The target is a DUF7793 domain-containing protein from Flavobacteriales.

Target sequence: MIDNLPADFRPDSNVEIHKMDSSFVWSEDNIFFIHSMPDIDHTLEHAKRQFEFYRNTYLSEIRPKLPMICDVRIARPIKKEVRDFYSSKFVGGHTTRFAFLVDSPVSMVIANFFISVQKLSVPVRMFTKPNDAIIWCKQN

Starting nanobody, numbered sequentially along the chain: DVQLVESGGGLVQPGGSLRLSCAASESTISDYVMAWYRQGPGEQRELVAVISDDGRTMYADSVKGRFTISRDNAKNMVYLLMSNLRPEDTAVYYCNRGDRDPWGQGTQVTVSS

This is the structural model for those sequences.
């Protein structure tokens, strides 16, 4: 399972990785990490199950929201309904910020266009380096 | 999975116009962001225009005011209307769902005086 993750986007050996329908997920240092699989479409059903798992596993009354880092460098394209779900007030009510990992200047332009038209309810930023995303997610 | 085929390229004089077409098959594209790219001789592929599922658009600075991206979801098509063409627009043009699909053959546009 860890061998399915990029060398620059892996948890410590004591952290449990969960295989979801179209992603691998884990939490470390109060950040939720998502690695999108390259061969499986991320559907609305997948997004809802992944988010329910996140809420039930890592959130509590003391910690009702976490920042997320979404590795989409090799992800398949997503439909409008999935984009609408992630930009919803429901998701924004359980997430402090989104960091997206992208692999190129072109991917960054496309991702920024998505952000500009989707009107997200929480801070969102794009990064090409995972450590920069982690630093940003740790800011108050 | 989706298959995307570009067409409509050709040889035109500076100041001329062309309309490129991107025909999608095997899957509908109505729910996806679509983009046009181009690659000139010896150059990197560059983004030209983007259109959202609901028709909002973005253009590279080099083509603003001259190119228009549009879509016809009922026909599963995306278009690039190119006006006032310049020699520097000479390139192979490609379409894609964002930047996530394998690149097709493209369609050659040549602008020559």

All structures and binding effects described here are computed predictions, not measurements.

What does S52N, in CDR2, do to the starting design?

Result: Predicted binding is much weaker. The binder's Ser52 rests against the target's Phe113, and with asparagine there the complex cannot be modelled reliably. A larger polar side chain may fit poorly beside this aromatic ring. The starting sequence remains the working design.

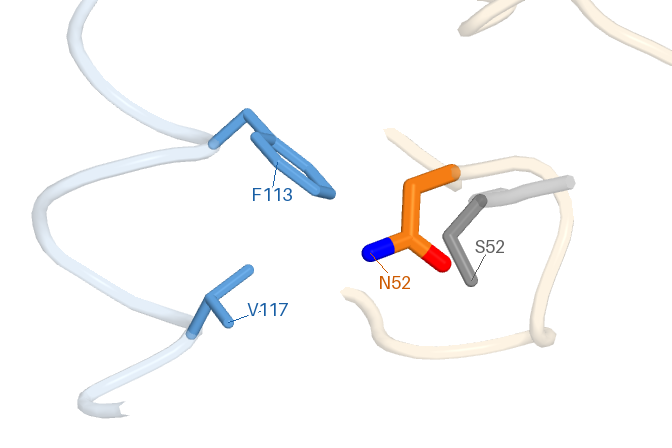
S52N near the target's Phe113 and Val117, with the old side chain in gray, the new one in orange and target residues in blue. In every panel, a dashed line is a polar contact in that particular model; the text goes by what most predictions agree on, which may be fewer bonds.

What if S52N is joined by M58E in CDR2 and D99R in CDR3?

Result: The mutant is predicted to be strongly deleterious. The binder's Met58 lies against the target's Val109 and Phe113, a nonpolar surface that probably suits glutamate poorly. The binder's Asp99 hydrogen-bonds to the target's Ser107, close to the like-charged target residue Asp103. No dependable pose emerges, and S52N alone could account for the loss.

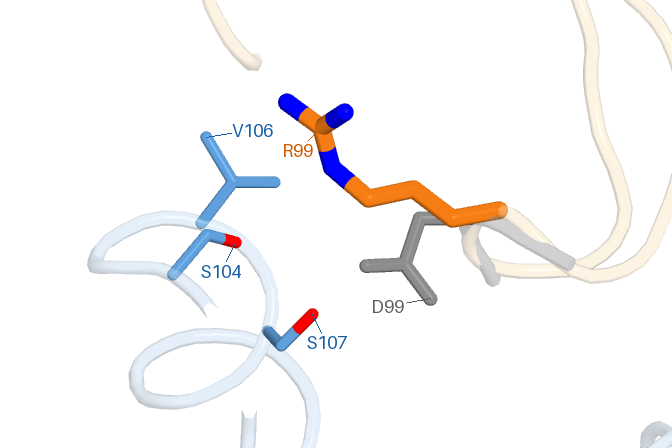
D99R near the target's Ser104, Val106 and Ser107, with the mutant overlaid on the earlier pose.

How does D99R fare with D54E, in CDR2?

Result: Predicted binding is far weaker. The binder's Asp54 has no steady target contact to lose, whereas replacing Asp99 gives up its hydrogen bond to the target's Ser107. With no trustworthy placement for the mutant, the two effects cannot be separated.

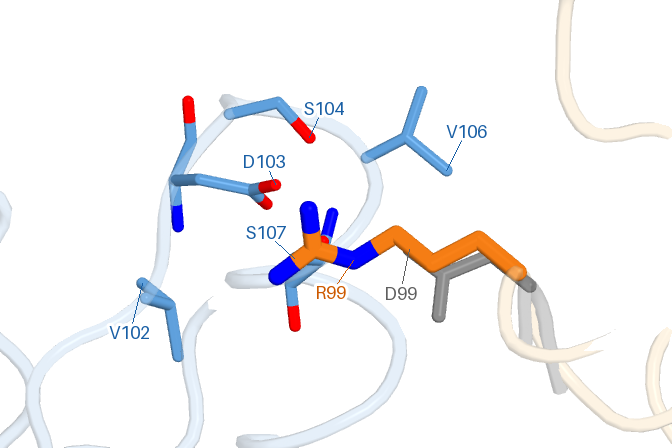
D99R near the target's Asp103, Ser104 and Ser107, with the mutant overlaid on the earlier pose.

What happens when only S52N and D99R are combined?

Result: This pair is predicted to be highly deleterious. It alters the binder residues that meet the target's Phe113 and Ser107, and the pose becomes uncertain. Keeping the binder's Met58 is therefore not enough to rescue these substitutions.

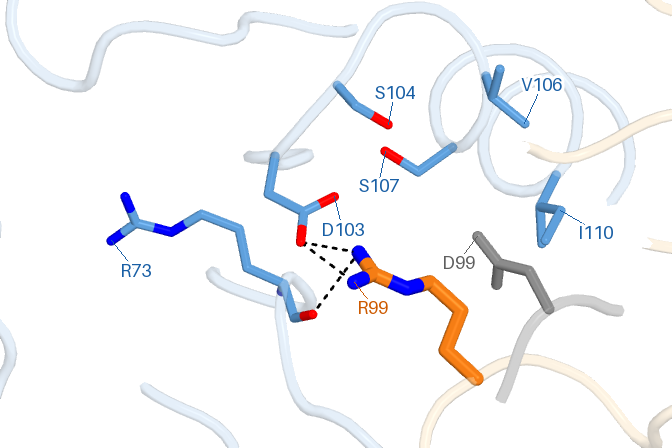
D99R among the target's Asp103, Ser104, Val106 and Ser107.

What is the effect of D99Y, which puts an aromatic side chain in CDR3?

Result: Predicted binding is weaker. Tyrosine removes the negative charge near the target's Asp103, but it is much bulkier than the aspartate that bonds to the target's Ser107. No reliable pose is found, so relieving that repulsion does not appear sufficient.

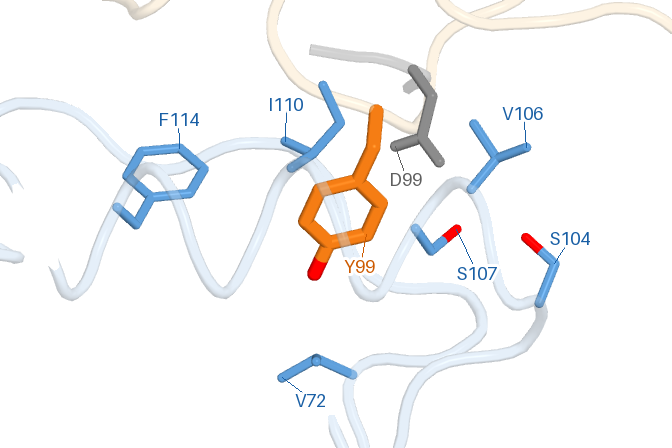
D99Y near the target's Val106, Ser107, Ile110 and Phe114.

How does the neighboring CDR3 substitution R100W perform?

Result: It is predicted to be severely deleterious. The binder's Arg100 hydrogen-bonds to the backbone of the target's Val72, Arg73 and Ala75 and leans on Pro77. Tryptophan probably cannot replace a flexible side chain with several hydrogen-bond donors, and the mutant has no convincing placement.

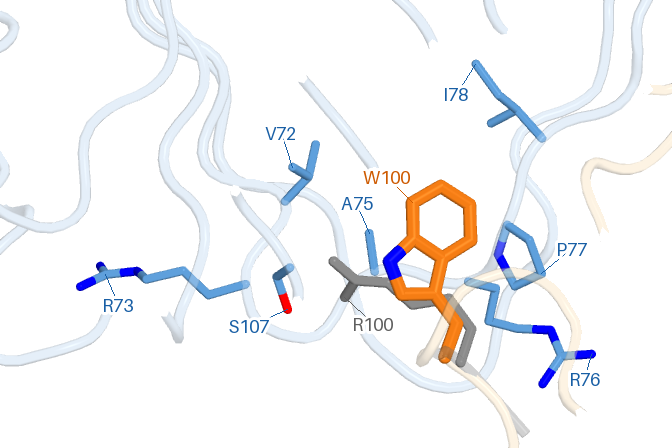
R100W beside the target's Val72, Arg73, Ala75 and Pro77.

What comes of combining S52N and D99R with G98L, also in CDR3?

Result: Predicted binding is again much weaker. The binder's Gly98 only grazes the target's Ile110. Leucine adds nonpolar bulk and restricts the backbone, but the model is too uncertain to show its contacts. With S52N present, little can be concluded about the CDR3 pair.

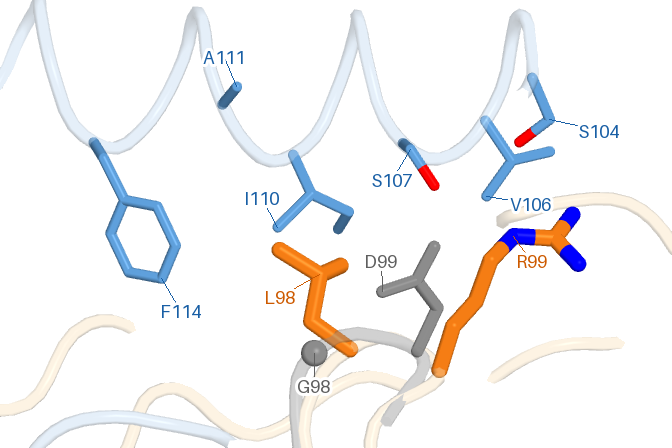
G98L and D99R near the target's Val106, Ser107 and Ile110, with the mutant overlaid on the earlier pose.

What do M58E and D99R do as a pair?

Result: Together they are predicted to be strongly deleterious, even with the binder's Ser52 intact. The mutant replaces both the methionine against the target's Val109 and Phe113 and the aspartate bonded to Ser107. It yields no credible pose, and either change could contribute.

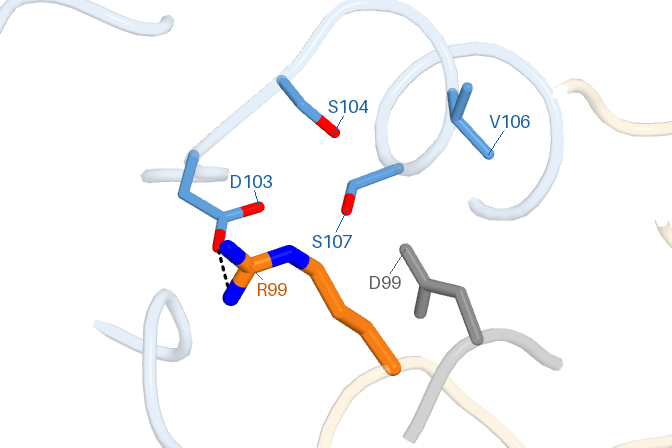
D99R beside the target's Asp103, Ser104, Val106 and Ser107.

What does D99R do alone?

Result: Predicted binding is far weaker. Arginine might be expected to pair with the target's Asp103, yet no well-defined complex is obtained. In this background, the longer side chain may be unable to make up for aspartate's bond to the target's Ser107. This substitution could explain the losses in every mutant that has carried it so far.

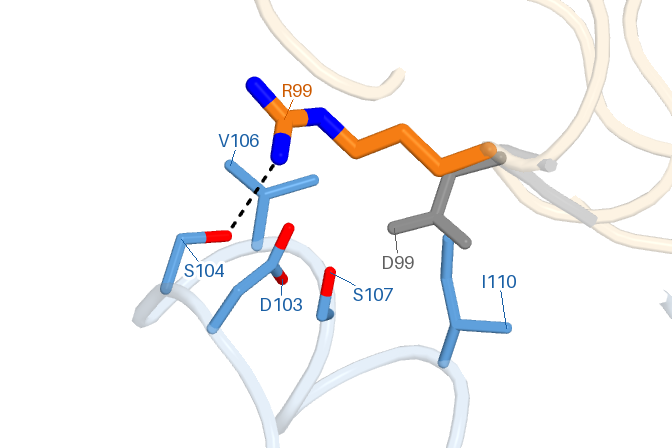
D99R near the target's Asp103, Ser107 and Ile110.

And what does G98L do alone?

Result: It is predicted to be very deleterious, and the pose is unresolved. Glycine's faint contact with the target's Ile110 does not explain so large a loss. With the rest of the binder unchanged, CDR3 may lack room for leucine or depend on glycine's flexibility.

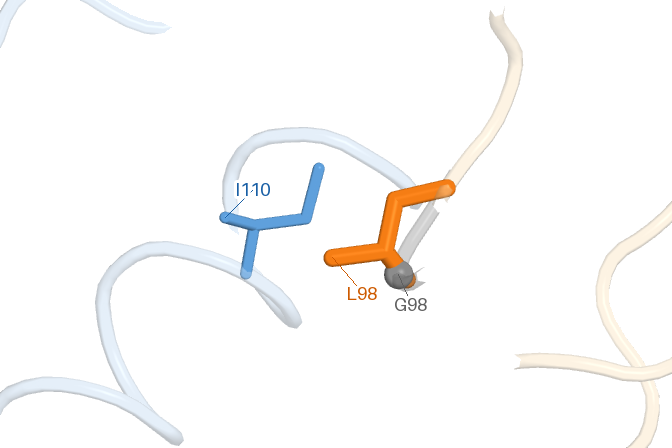
G98L next to the target's Ile110.

What follows from V33F, in CDR1, together with D54E?

Result: Predicted binding is stronger. The binder's Val33 touches the target's Phe113 and Phe114, and phenylalanine keeps these partners while reaching Arg83 and Val117. The binder's Glu54 forms a salt bridge to the target's Lys80, which its Asp31 now also lies against. Fuller coverage of the nonpolar patch and the new charge pair could each help, though neither is isolated. This mutant becomes the working design.

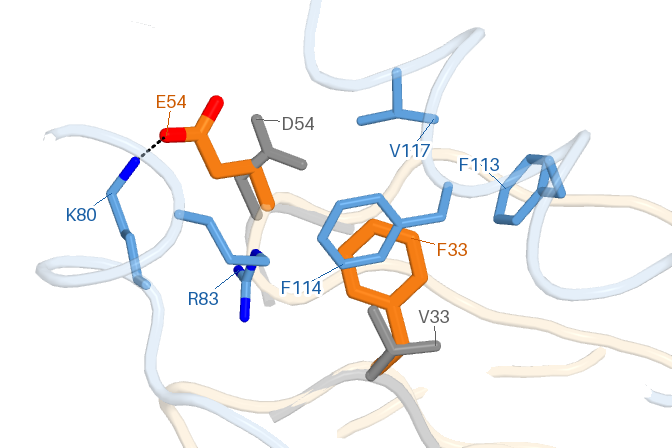
V33F and D54E with the target's Lys80, Arg83, Phe113, Phe114 and Val117.

How do M58E and D99R behave in this working design?

Result: The pair is predicted to be deleterious. The binder's Glu58 still meets the target's Phe113 but loses Val109. Its Arg99 forms a salt bridge with the target's Asp103, giving up aspartate's contacts with Ser107 and Ile110.

Elsewhere, the binder's Arg100 moves from the target's Pro77 to Ile74 and Ala75, its Asp101 pairs with the target's Arg76, and its Asp31 no longer rests against Lys80. The new salt bridges apparently do not repay the lost contacts, and neither substitution is kept.

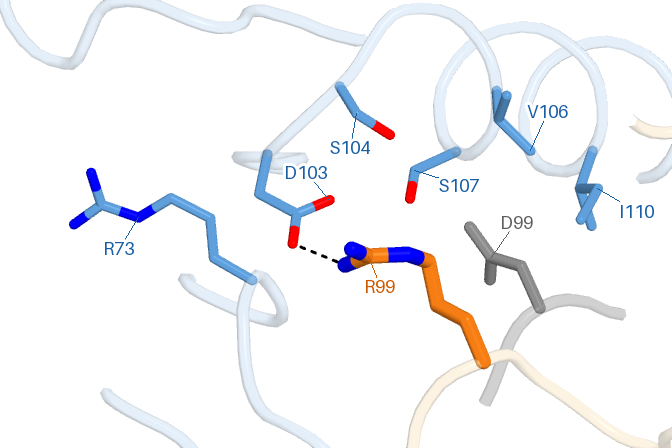
D99R with the target's Asp103, Ser107 and Ile110.

What about two asparagines in CDR2, S52N and R56N?

Result: Predicted binding is much weaker. In the working design, the binder's Ser52 only brushes the target's Phe113 and Val117, while its Arg56 lies against Val117. The mutant cannot be placed reliably. S52N is the likelier cause given its effect alone, but R56N is not tested separately.

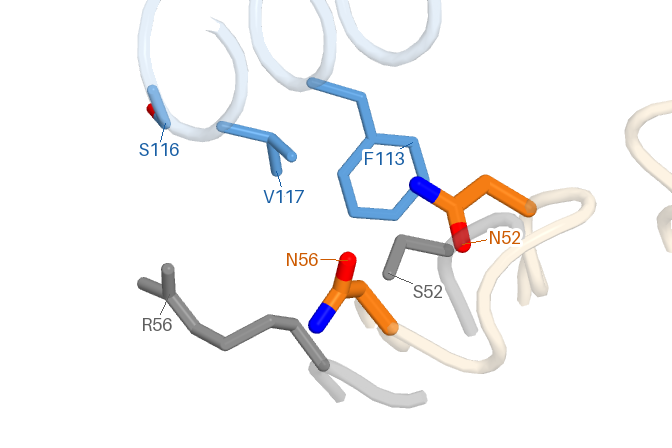
S52N and R56N near the target's Phe113, Ser116 and Val117.

What happens when R56N is combined with G98L and D99R?

Result: The combination is predicted to be beneficial. The pose shifts, and the binder's Asn56 touches the target's Phe113 as well as Val117. Its Leu98 settles against the target's Pro77 and Val106. Its Arg99 leaves aspartate's site by the target's Ser107 and Ile110, hydrogen-bonds to Ser104 and the backbone of Arg73 and Ala75, and lies along Ile74, Ala75, Arg76 and Val106.

The binder's Phe33, Leu47 and Val50 gain contacts with the target's Pro77, Pro105 and Val109, respectively. Its Asp1 loses a salt bridge to the target's Arg76, and its Asp31 loses both packing and a backbone hydrogen bond with Lys80.

G98L and D99R are each predicted to be deleterious in the starting design, so their fit here probably depends on the shifted pose and the accompanying substitutions. None can be credited alone, and all three enter the working design.

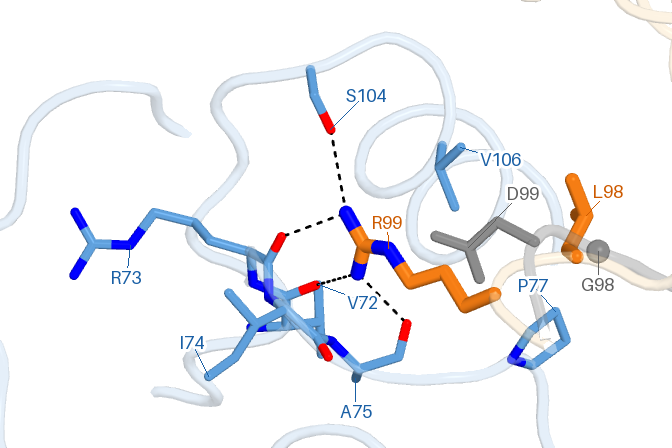
G98L and D99R with the target's Arg73, Ala75, Pro77, Ser104 and Val106, with the old binder overlaid on the new pose.

What is the effect of E54D, which restores the original CDR2 aspartate?

Result: Predicted binding is stronger. The binder's Glu54 forms salt bridges with the target's Lys80 and Arg83, whereas aspartate keeps the one to Arg83 and still touches Lys80. The binder's Asp31 gains a salt bridge to the target's Lys79, and its Asp53 gains contact with Lys79 and a hydrogen bond to the Lys80 backbone. In this pose, the shorter side chain may let neighboring residues sit closer to the basic patch. The working design takes on E54D.

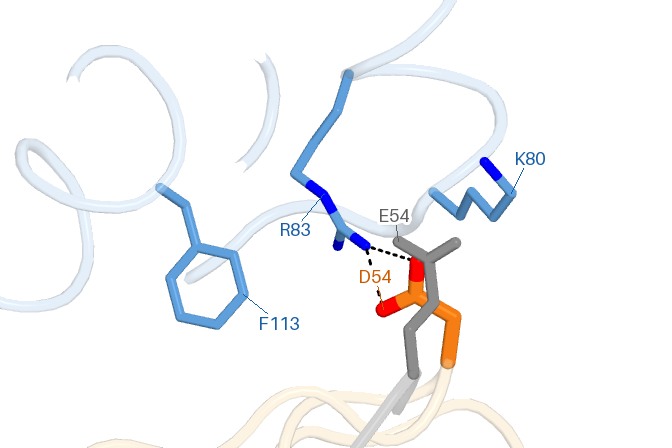
E54D beside the target's Lys80, Arg83 and Phe113.

What do F33V in CDR1 and M58T in CDR2 do together?

Result: They are predicted to be strongly deleterious. The binder's Phe33 spans the target's Pro77, Arg83 and Phe113, and its Met58 covers Val109, Asn112 and Phe113. Shorter, branched side chains probably leave this surface underfilled, but there is no reliable pose to confirm it or divide the blame. The working design is unchanged.

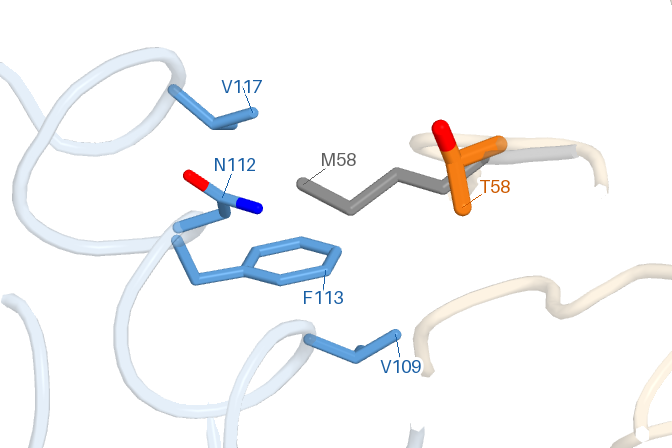
M58T near the target's Val109, Asn112 and Phe113, with the mutant overlaid on the earlier pose.

The best design overall carries V33F, R56N, G98L and D99R, with aspartate back at position 54. Its interface is modelled with confidence, and its predicted binding is far stronger than that of the starting nanobody.

Final sequence: DVQLVESGGGLVQPGGSLRLSCAASESTISDYFMAWYRQGPGEQRELVAVISDDGNTMYADSVKGRFTISRDNAKNMVYLLMSNLRPEDTAVYYCNRLRRDPWGQGTQVTVSS

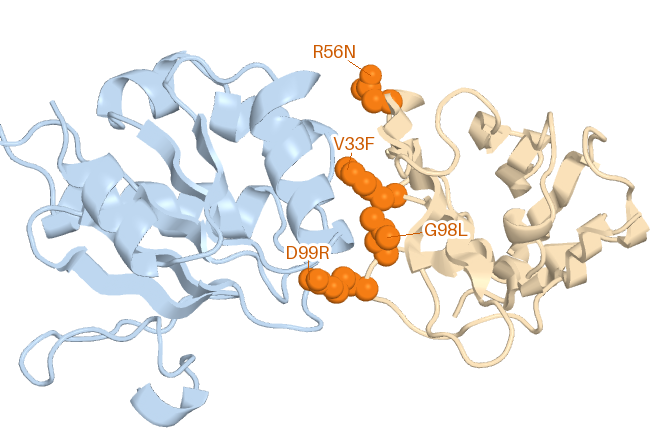
The whole final complex, with the target in pale blue, the binder in pale orange and side chains that differ from the start as orange spheres.

The predictions favor a binder that covers the target's helical surface around Val106, Val109 and Phe113 with nonpolar side chains. The binder's Phe33 and Met58 supply the bulk, supported by Leu47, Val50 and Leu98, while a small Ser52 and Asn56 fit beside the target's Phe113. Against the target's Lys79, Lys80 and Arg83, they favor acidic residues at binder positions 31, 53 and 54, with aspartate preferred to glutamate at 54 in the final pose. For the target's loop from Arg73 to Arg76, they favor arginines: the binder's Arg99 bonds to its backbone, and Arg100 lies against Arg76, despite their like charges, while pairing with the target's Asp41.

The predictions argue against asparagine at binder position 52, tyrosine at 99, tryptophan at 100, and shrinking 33 and 58 together. Glutamate at 58 also looks unpromising, though it is never tested alone. Leu98 and Arg99 are favored only together and alongside Phe33 and Asn56, so adding either one singly to the starting design is best avoided.